# Shaping a minibinder against a DUF4268 domain-containing protein

A phenylalanine on one helix of the target, a DUF4268 domain-containing protein from a Crocinitomicaceae bacterium, is the landmark of this site. Nonpolar side chains from across a 70-residue, three-helix minibinder gather around its ring.

Target sequence: MGKHRSTHGKKIKWINYPTKVKHIYVRLYADHKIAKVMIELQHKDEEIRGLFFEQFMQLKTAFENMAGKWNWNENSINDIELPCSRIEITKENVNIFDKNTWASVFKFYEENLIKFDSFWVEFKDVFKQLED

Starting binder: QEEEEEEEEEAIRFLFESLDEIDILREENDDDESKKKRKKILKKIMQPFKEYLNEEELKILESLLNFLIN

This is the structural model for those sequences.
Amino acid sequence: MGKHRSTHGKKIKWINYPTKVKHIYVRLYADHKIAKVMIELQHKDEEIRGLFFEQFMQLKTAFENMAGKWNWNENSINDIELPCSRIEITKENVNIFDKNTWASVFKFYEENLIKFDSFWVEFKDVFKQLED
Amino acid sequence: QEEEEEEEEEAIRFLFESLDEIDILREENDDDESKKKRKKILKKIMQPFKEYLNEEELKILESLLNFLIN
Repeated sequence: MGKHRSTHGKKIKWINYPTKVKHIYVRLYADHKIAKVMIELQHKDEEIRGLFFEQFMQLKTAFENMAGKWNWNENSINDIELPCSRIEITKENVNIFDKNTWASVFKFYEENLIKFDSFWVEFKDVFKQLED
Repeated sequence: QEEEEEEEEEAIRFLFESLDEIDILREENDDDESKKKRKKILKKIMQPFKEYLNEEELKILESLLNFLIN
């Protein structure tokens, strides 16, 4: 069996909430210090990625009213060293390898996905039209 | 003691590895049969956490996983 995770020390795999809009992903992250919920724009074309990020920015007040304050970074690099845009929220002082913090991490993920879902249900079509 | 830590780590690894499988299944085909397979994986993810989470916490994990498999 070749489950060779030789560099397994702190590797987090991609986990995607299905946005139904191409190149827009919601990803979950955790390690020994933090957990994150991240909206990633992964369009290869920088101008297209910027157009979609600007659309999020136009809706920032609505986003914050529904999901709270997140950190917004138009120019970022993801874990496979590709350019992306990110809108993310972080929970500190958790350790996914410490079972005593598991419930708080799962609650953090669930709460933020519910909030993002309420935003996305209302505004997804704006982003879908922009794909045109 | 040490054995329990290995089992805990395995539960977390299985969770993340299984979410990757869910992602692959959805990308290959997002139909009813794929959804049924993803729901079966959800139940498998939940099983090891029954030892570590109380009833309310298990409901939160299930709610989270339902978001992720849909």

All structures here are computer models, and the effects on binding are predicted by scoring them, not measured.

That phenylalanine is target F106, surrounded by binder L15, F49, L53, I60, L61 and L64. Beside it, target W102 meets binder E8, I12, F49 and Y52. The binder's first helix continues past target I15, N16 and P18, while its third follows the target helix from A103 to D117. Below, residues belong to the binder unless marked as the target's.

## Round 1: D30Y/L61W/L64Y/L68W

D30Y/L61W/L64Y/L68W ranks far worse than the starting design. D30, in a loop, gives up the charge that pairs with target K20. The three leucines of helix 3, which between them cover target F106, Y109, I15 and L28, become bulky aromatics. Crowding is a plausible cause, but the variant cannot be placed reliably on the target, so its contacts are unknown.

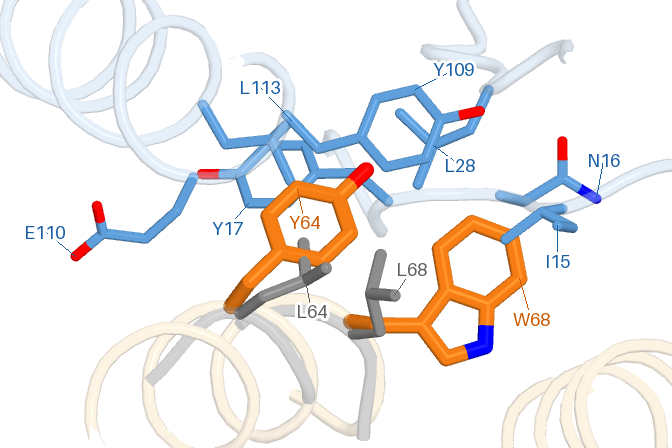
L64Y and L68W, overlaid on the earlier pose near target I15, L28 and Y109, with old side chains gray, new ones orange and target residues blue. Only one of the repeated predictions is pictured each time, with dashes for its possible hydrogen bonds; some don't hold up in repeat predictions, and the text doesn't count them.

## Round 2: L19N/D23Q/R26M/L53I

Predicted binding is much weaker with L19N/D23Q/R26M/L53I. Originally, L19, D23 and R26 on helix 1 meet target I15, N16 and P18 respectively, and loop residue L53 touches target F106. No dependable arrangement emerges for the variant. A polar asparagine facing an isoleucine may be costly, though the other changes could contribute.

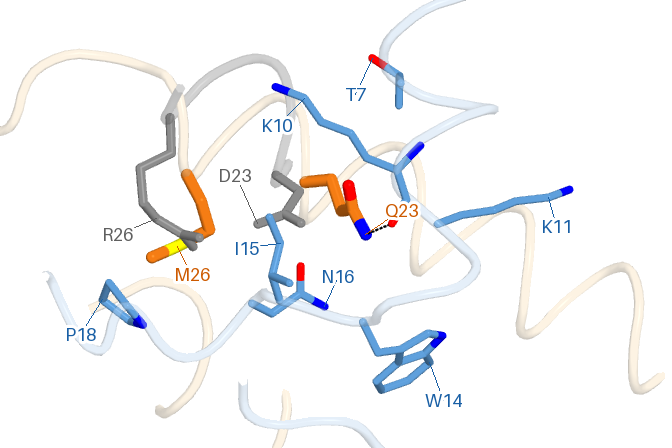
D23Q and R26M with target I15, N16 and P18.

## Round 3: R13K/F16V/E17Y

R13K/F16V/E17Y is predicted to be tolerated, ranking about level with the start, and is not kept. On helix 1, valine rests against target I12 where phenylalanine reached target I15. Position 17 loses its salt bridge to target R5, and position 13 its faint touch on target H8. Those contacts seem dispensable, unless gains and losses cancel.

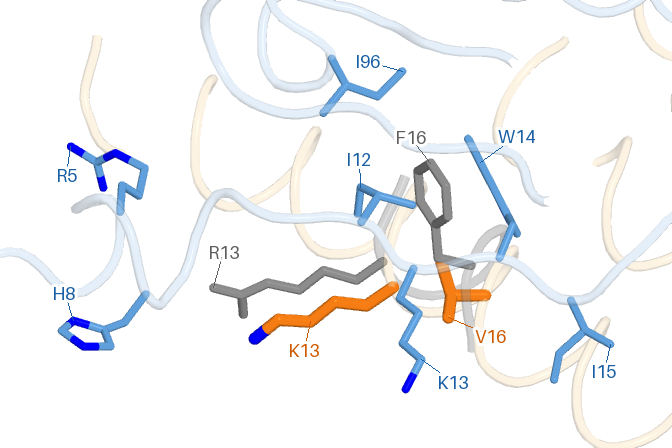
F16V and R13K with target H8, I12 and I15.

## Round 4: E8Y/F16I/L61T

E8Y/F16I/L61T is predicted to be severely damaging. Tyrosine cannot replace the salt bridge from E8 to target K99, isoleucine removes the ring beside target I15, and threonine offers target F106 a shorter, more polar partner. The modelled complex is too uncertain to tell which matters.

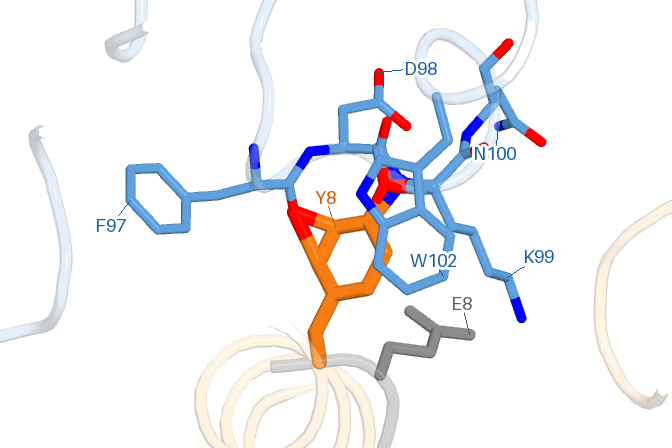
E8Y with target F97, K99 and W102.

## Round 5: E17G/F49V

By the score, E17G/F49V is inferior to the start. F49 on helix 2 spans target W102 and F106, whereas valine reaches only the tryptophan. Glycine drops the salt bridge to target R5 and may loosen helix 1. New packing by I12 and R13 on target F97 apparently does not compensate.

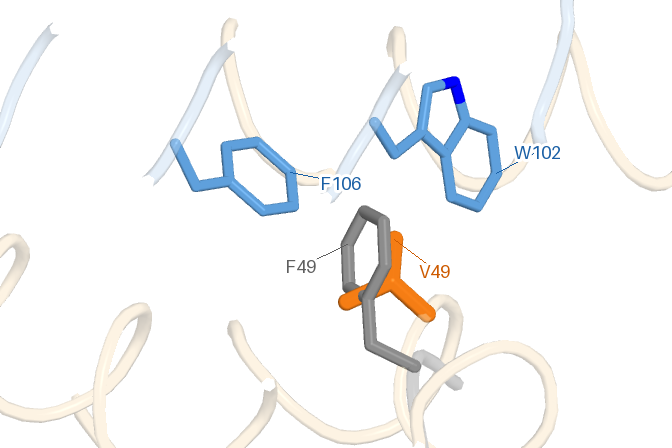
F49V with target W102 and F106.

## Round 6: I60D/L64N

I60D/L64N is predicted to weaken binding greatly. Both original side chains extend from helix 3 onto target F106 and its neighbors. The variant has no trustworthy placement, but burying polar groups here would cost them their water, and aspartate could also repel target E110.

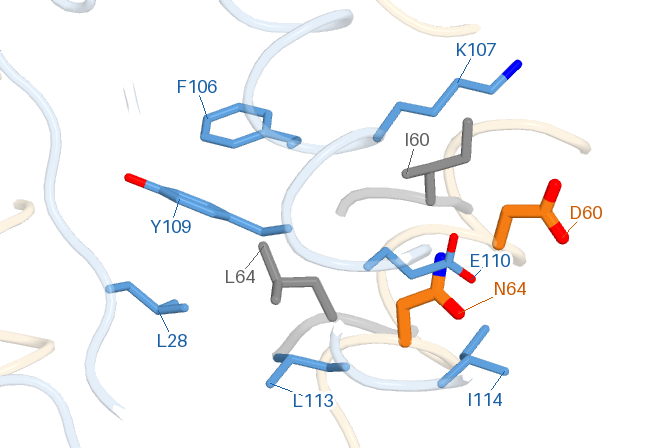
L64N and I60D, overlaid on the earlier pose near target F106, Y109 and E110.

## Round 7: E8R/E17Y/L53V

E8R/E17Y/L53V ranks far below the start, which remains the best design so far. Arginine reverses the charge facing target K99, tyrosine removes the charge facing target R5, and valine shortens the reach toward target F106. Repulsion is a reasonable suspect, although the model settles on no clear binding arrangement.

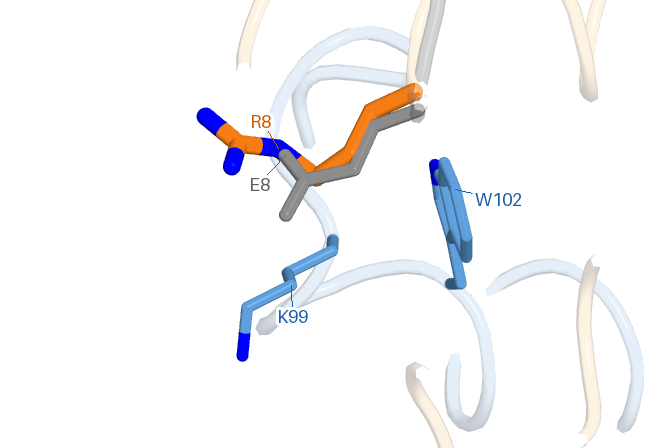
E8R with target K99 and W102.

## Round 8: Q1N/R13Y/F16Y/Y52F

Q1N/R13Y/F16Y/Y52F ranks better and becomes the best design so far. Y16 keeps the contact with target I15 and adds target I12, suggesting that the longer aromatic covers this patch more fully. F52 lies against target K99 and W102 just as tyrosine did, while N1 and Y13 have no lasting partner. Elsewhere, N70 gains a backbone hydrogen bond to target K20. All four changes carry forward, and none can be credited alone.

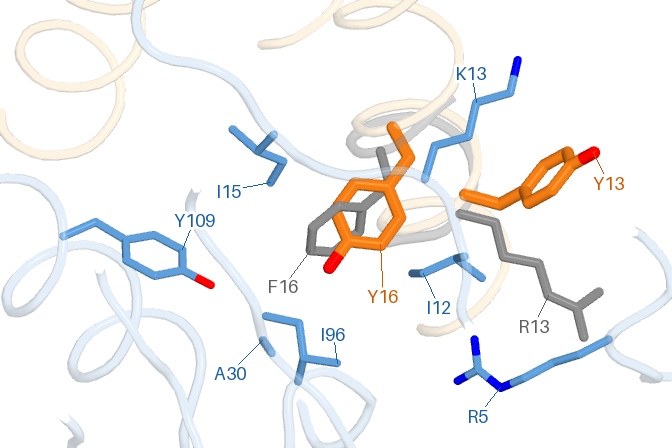
F16Y and R13Y with target I12, I15 and Y109.

## Round 9: L19V/D23S

Predicted binding is weaker for L19V/D23S than for the round 8 design. Valine still touches target I15, and serine still hydrogen-bonds to target N16, through that residue's backbone. Farther away, L53 shifts from target F106 to W102, and D20 loses its packing on target K13. The shorter side chains may reseat the binder, but their own contacts do not explain the decline.

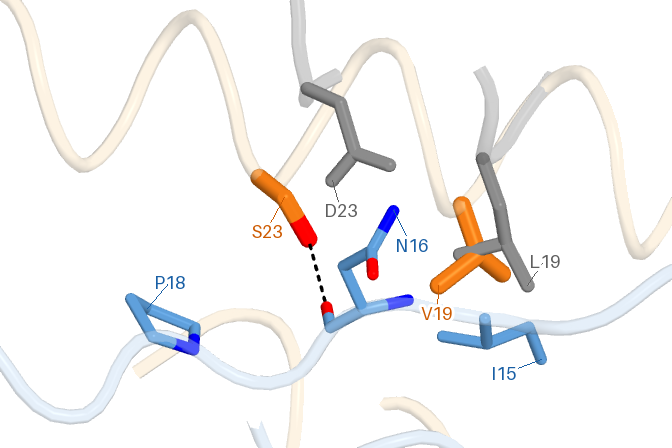
D23S and L19V with target I15, N16 and P18.

## Round 10: E2N/R26Q/L68I

E2N/R26Q/L68I is predicted to be damaging. L68 reaches target I15, Y17 and L28, while isoleucine, which branches closer to the backbone, meets target L113 instead. Q26 only grazes target P18, and position 2 has no stable contact either way. The links from D23 to target N16 and from D30 to target K20 also disappear, suggesting a looser fit along the target's strand.

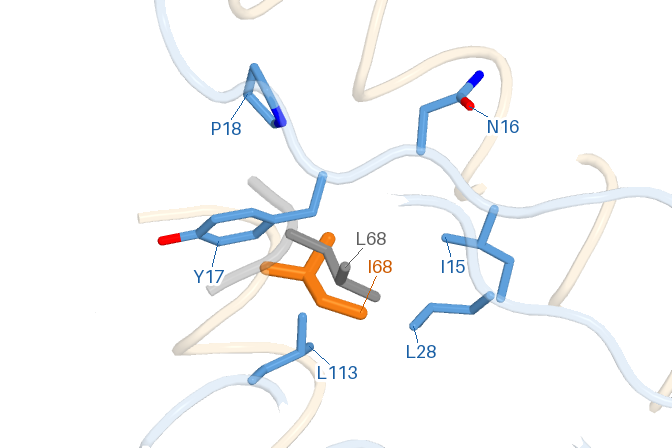
L68I with target I15, Y17, L28 and L113.

## Round 11: D23A/E27D

D23A/E27D leaves the ranking essentially unchanged and is not adopted. On helix 1, alanine trades a hydrogen bond to target N16 for packing on target Y17, and D27 reaches target P18 where glutamate had no steady partner. R26 leaves that proline and hydrogen-bonds to target Y17. The exchanges appear to balance.

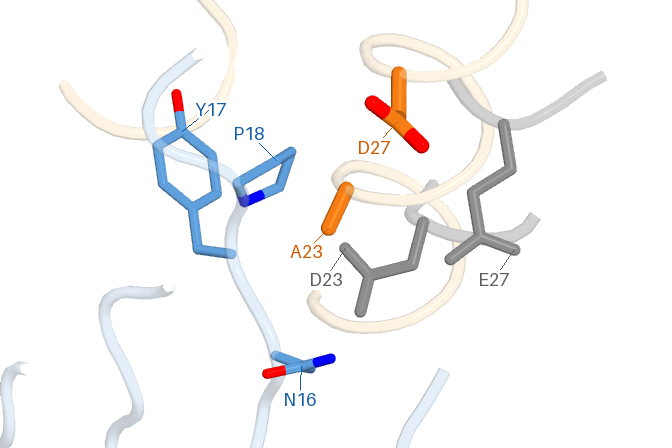
D23A and E27D with target N16, Y17 and P18.

## Round 12: E9F/R26Q/L61D

E9F/R26Q/L61D is far inferior by the score. Beforehand, E9 pairs with target K3, R26 rests on target P18, and L61 on target F106. The new contacts cannot be read with confidence, but a carboxylate against the phenylalanine ring is the most evident chemical mismatch.

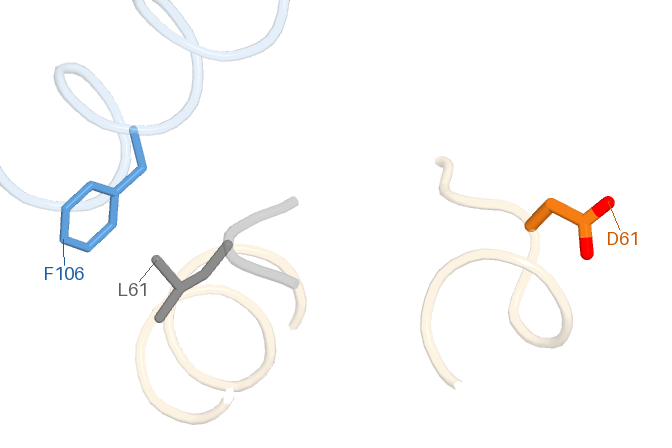
L61D, overlaid on the earlier pose beside target F106.

## Round 13: L19F/E57W/L61N/F67V

With L19F/E57W/L61N/F67V, predicted binding is far weaker. Larger rings replace the side chains touching target I15 and A103, and position 61 again turns polar beside target F106. Valine is also unlikely to cover what F67 does, namely target Y17, L113, I114 and D117. Without a reliable placement, each remains a possible cause.

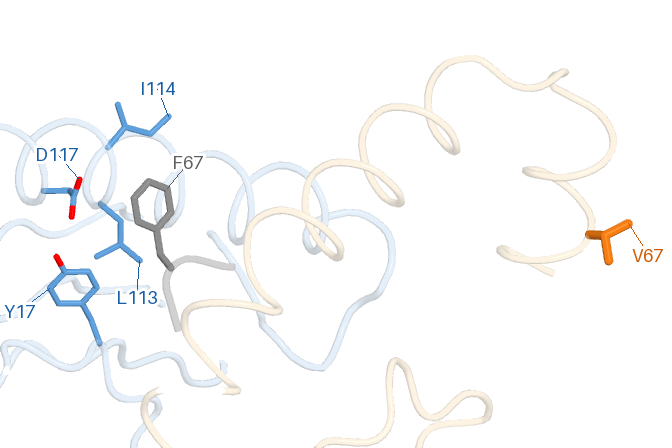
F67V, overlaid on the earlier pose near target Y17, L113, I114 and D117.

## Round 14: E5K/E8A/L15A/R26K

E5K/E8A/L15A/R26K ranks much worse. A8 still packs against target K99 and W102 but cannot form the salt bridge, and A15 falls short of target F106. K26 loses target P18, position 5 stays unengaged, and Y16 moves from target I15 to W14. Trimming positions 8 and 15 may let helix 1 slip.

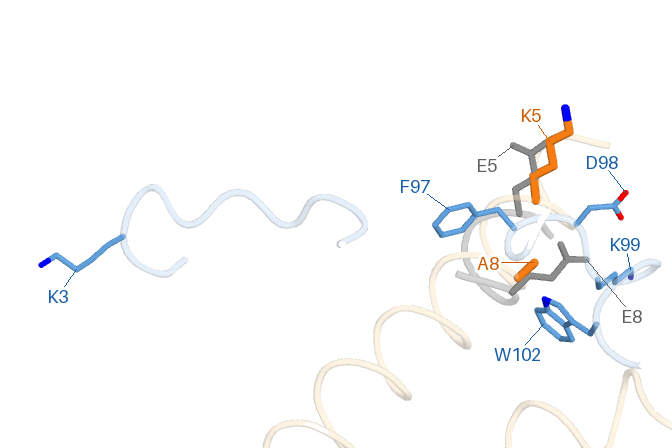
E8A and E5K with target K3, F97, K99 and W102.

## Round 15: D23A/R26K/E27D

D23A/R26K/E27D is predicted to strengthen binding, and all three changes join the best design so far. A23 exchanges target N16 for Y17, K26 hydrogen-bonds to that tyrosine, and D27 meets target P18.

Only R26K separates this variant from round 11, so lysine makes the difference in this setting, although it also appears in the low-ranking round 14 variant. The hydrogen bond alone is no explanation, because arginine makes one in round 11 too. Perhaps the slimmer lysine fits more easily beside A23 and D27.

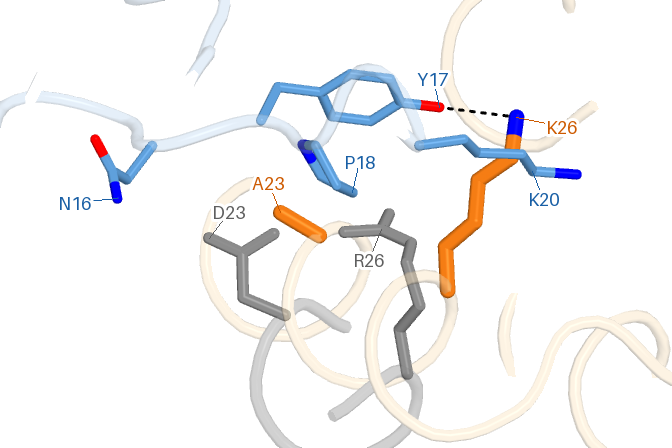
D23A and R26K with target N16, Y17, P18 and K20.

## Round 16: A23L/F49Y/S63H

A23L/F49Y/S63H is predicted to be highly damaging. Leucine adds target P18 to the contact with target Y17, but Y49 keeps only target W102 and loses F106. On helix 3, histidine merely brushes target E110, to which serine was hydrogen-bonded. Y13 and Y16 also lose target I12, so the added bulk may displace the binder.

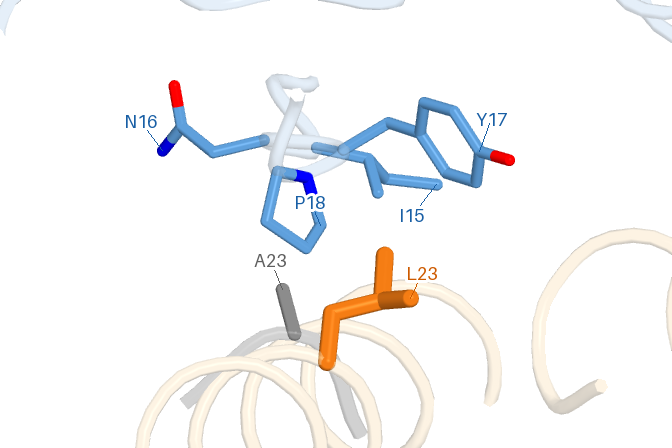
A23L with target N16, Y17 and P18.

## Round 17: E5S/P48A

E5S/P48A is superior by the score and is kept. Neither position has a persistent target contact before or after. Elsewhere, E9 trades a salt bridge with target K10 for packing on target T7, E17 meets target K13, and L53 meets target W102. The benefit seems indirect: alanine may steady helix 2 by restoring the backbone hydrogen-bond donor that proline lacks, but the two changes are not tested separately.

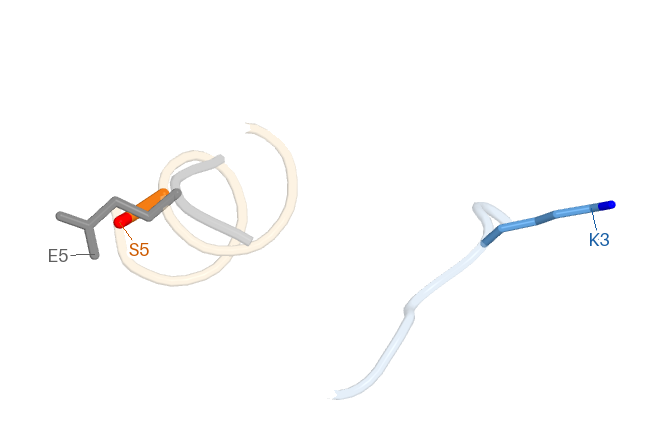
E5S with target K3.

## The final design

The round 17 design is the best overall and ranks far better than the start. It carries Q1N/E5S/R13Y/F16Y/D23A/R26K/E27D/P48A/Y52F.

Final binder: NEEESEEEEEAIYFLYESLDEIAILKDENDDDESKKKRKKILKKIMQAFKEFLNEEELKILESLLNFLIN

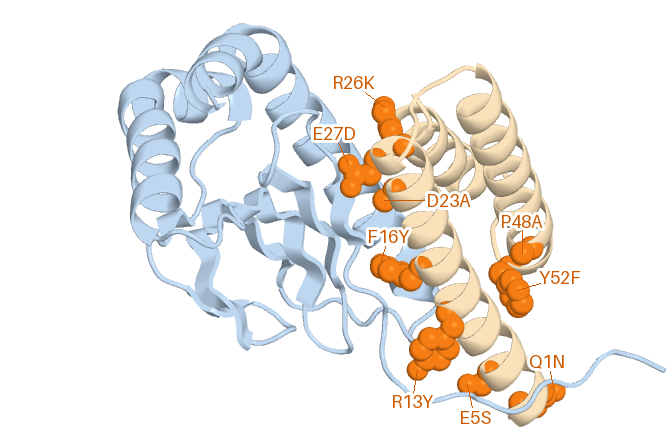
The final complex, with the target pale blue, the binder pale orange and side chains that differ from the start as orange spheres.

## What this target wants

The predictions favor a nonpolar cover for target F106, supplied by L15, I60, L61 and L64, with I12, F49, F52 and L53 against target W102. F67 and L68 extend that surface to target L113. They also favor aromatics midway along helix 1: in the final model, Y13 hydrogen-bonds to the backbone of target K10, and Y16 covers target I12 and I15 while hydrogen-bonding to target Y109.

Near target Y17 and P18, the preferred combination is a small A23 with K26 and D27. At the margins, the best design keeps acidic E8, D20 and D30 beside target K99, K13 and K20 respectively, and a small hydrogen-bonding S63 beside target E110.

Because the changes come in groups, the cautions are inferences. The predictions disfavor variants with polar residues at 60, 61 or 64, several bulky aromatics in place of the helix 3 leucines, shorter side chains at 15, 19 or 49, or no acid at 8.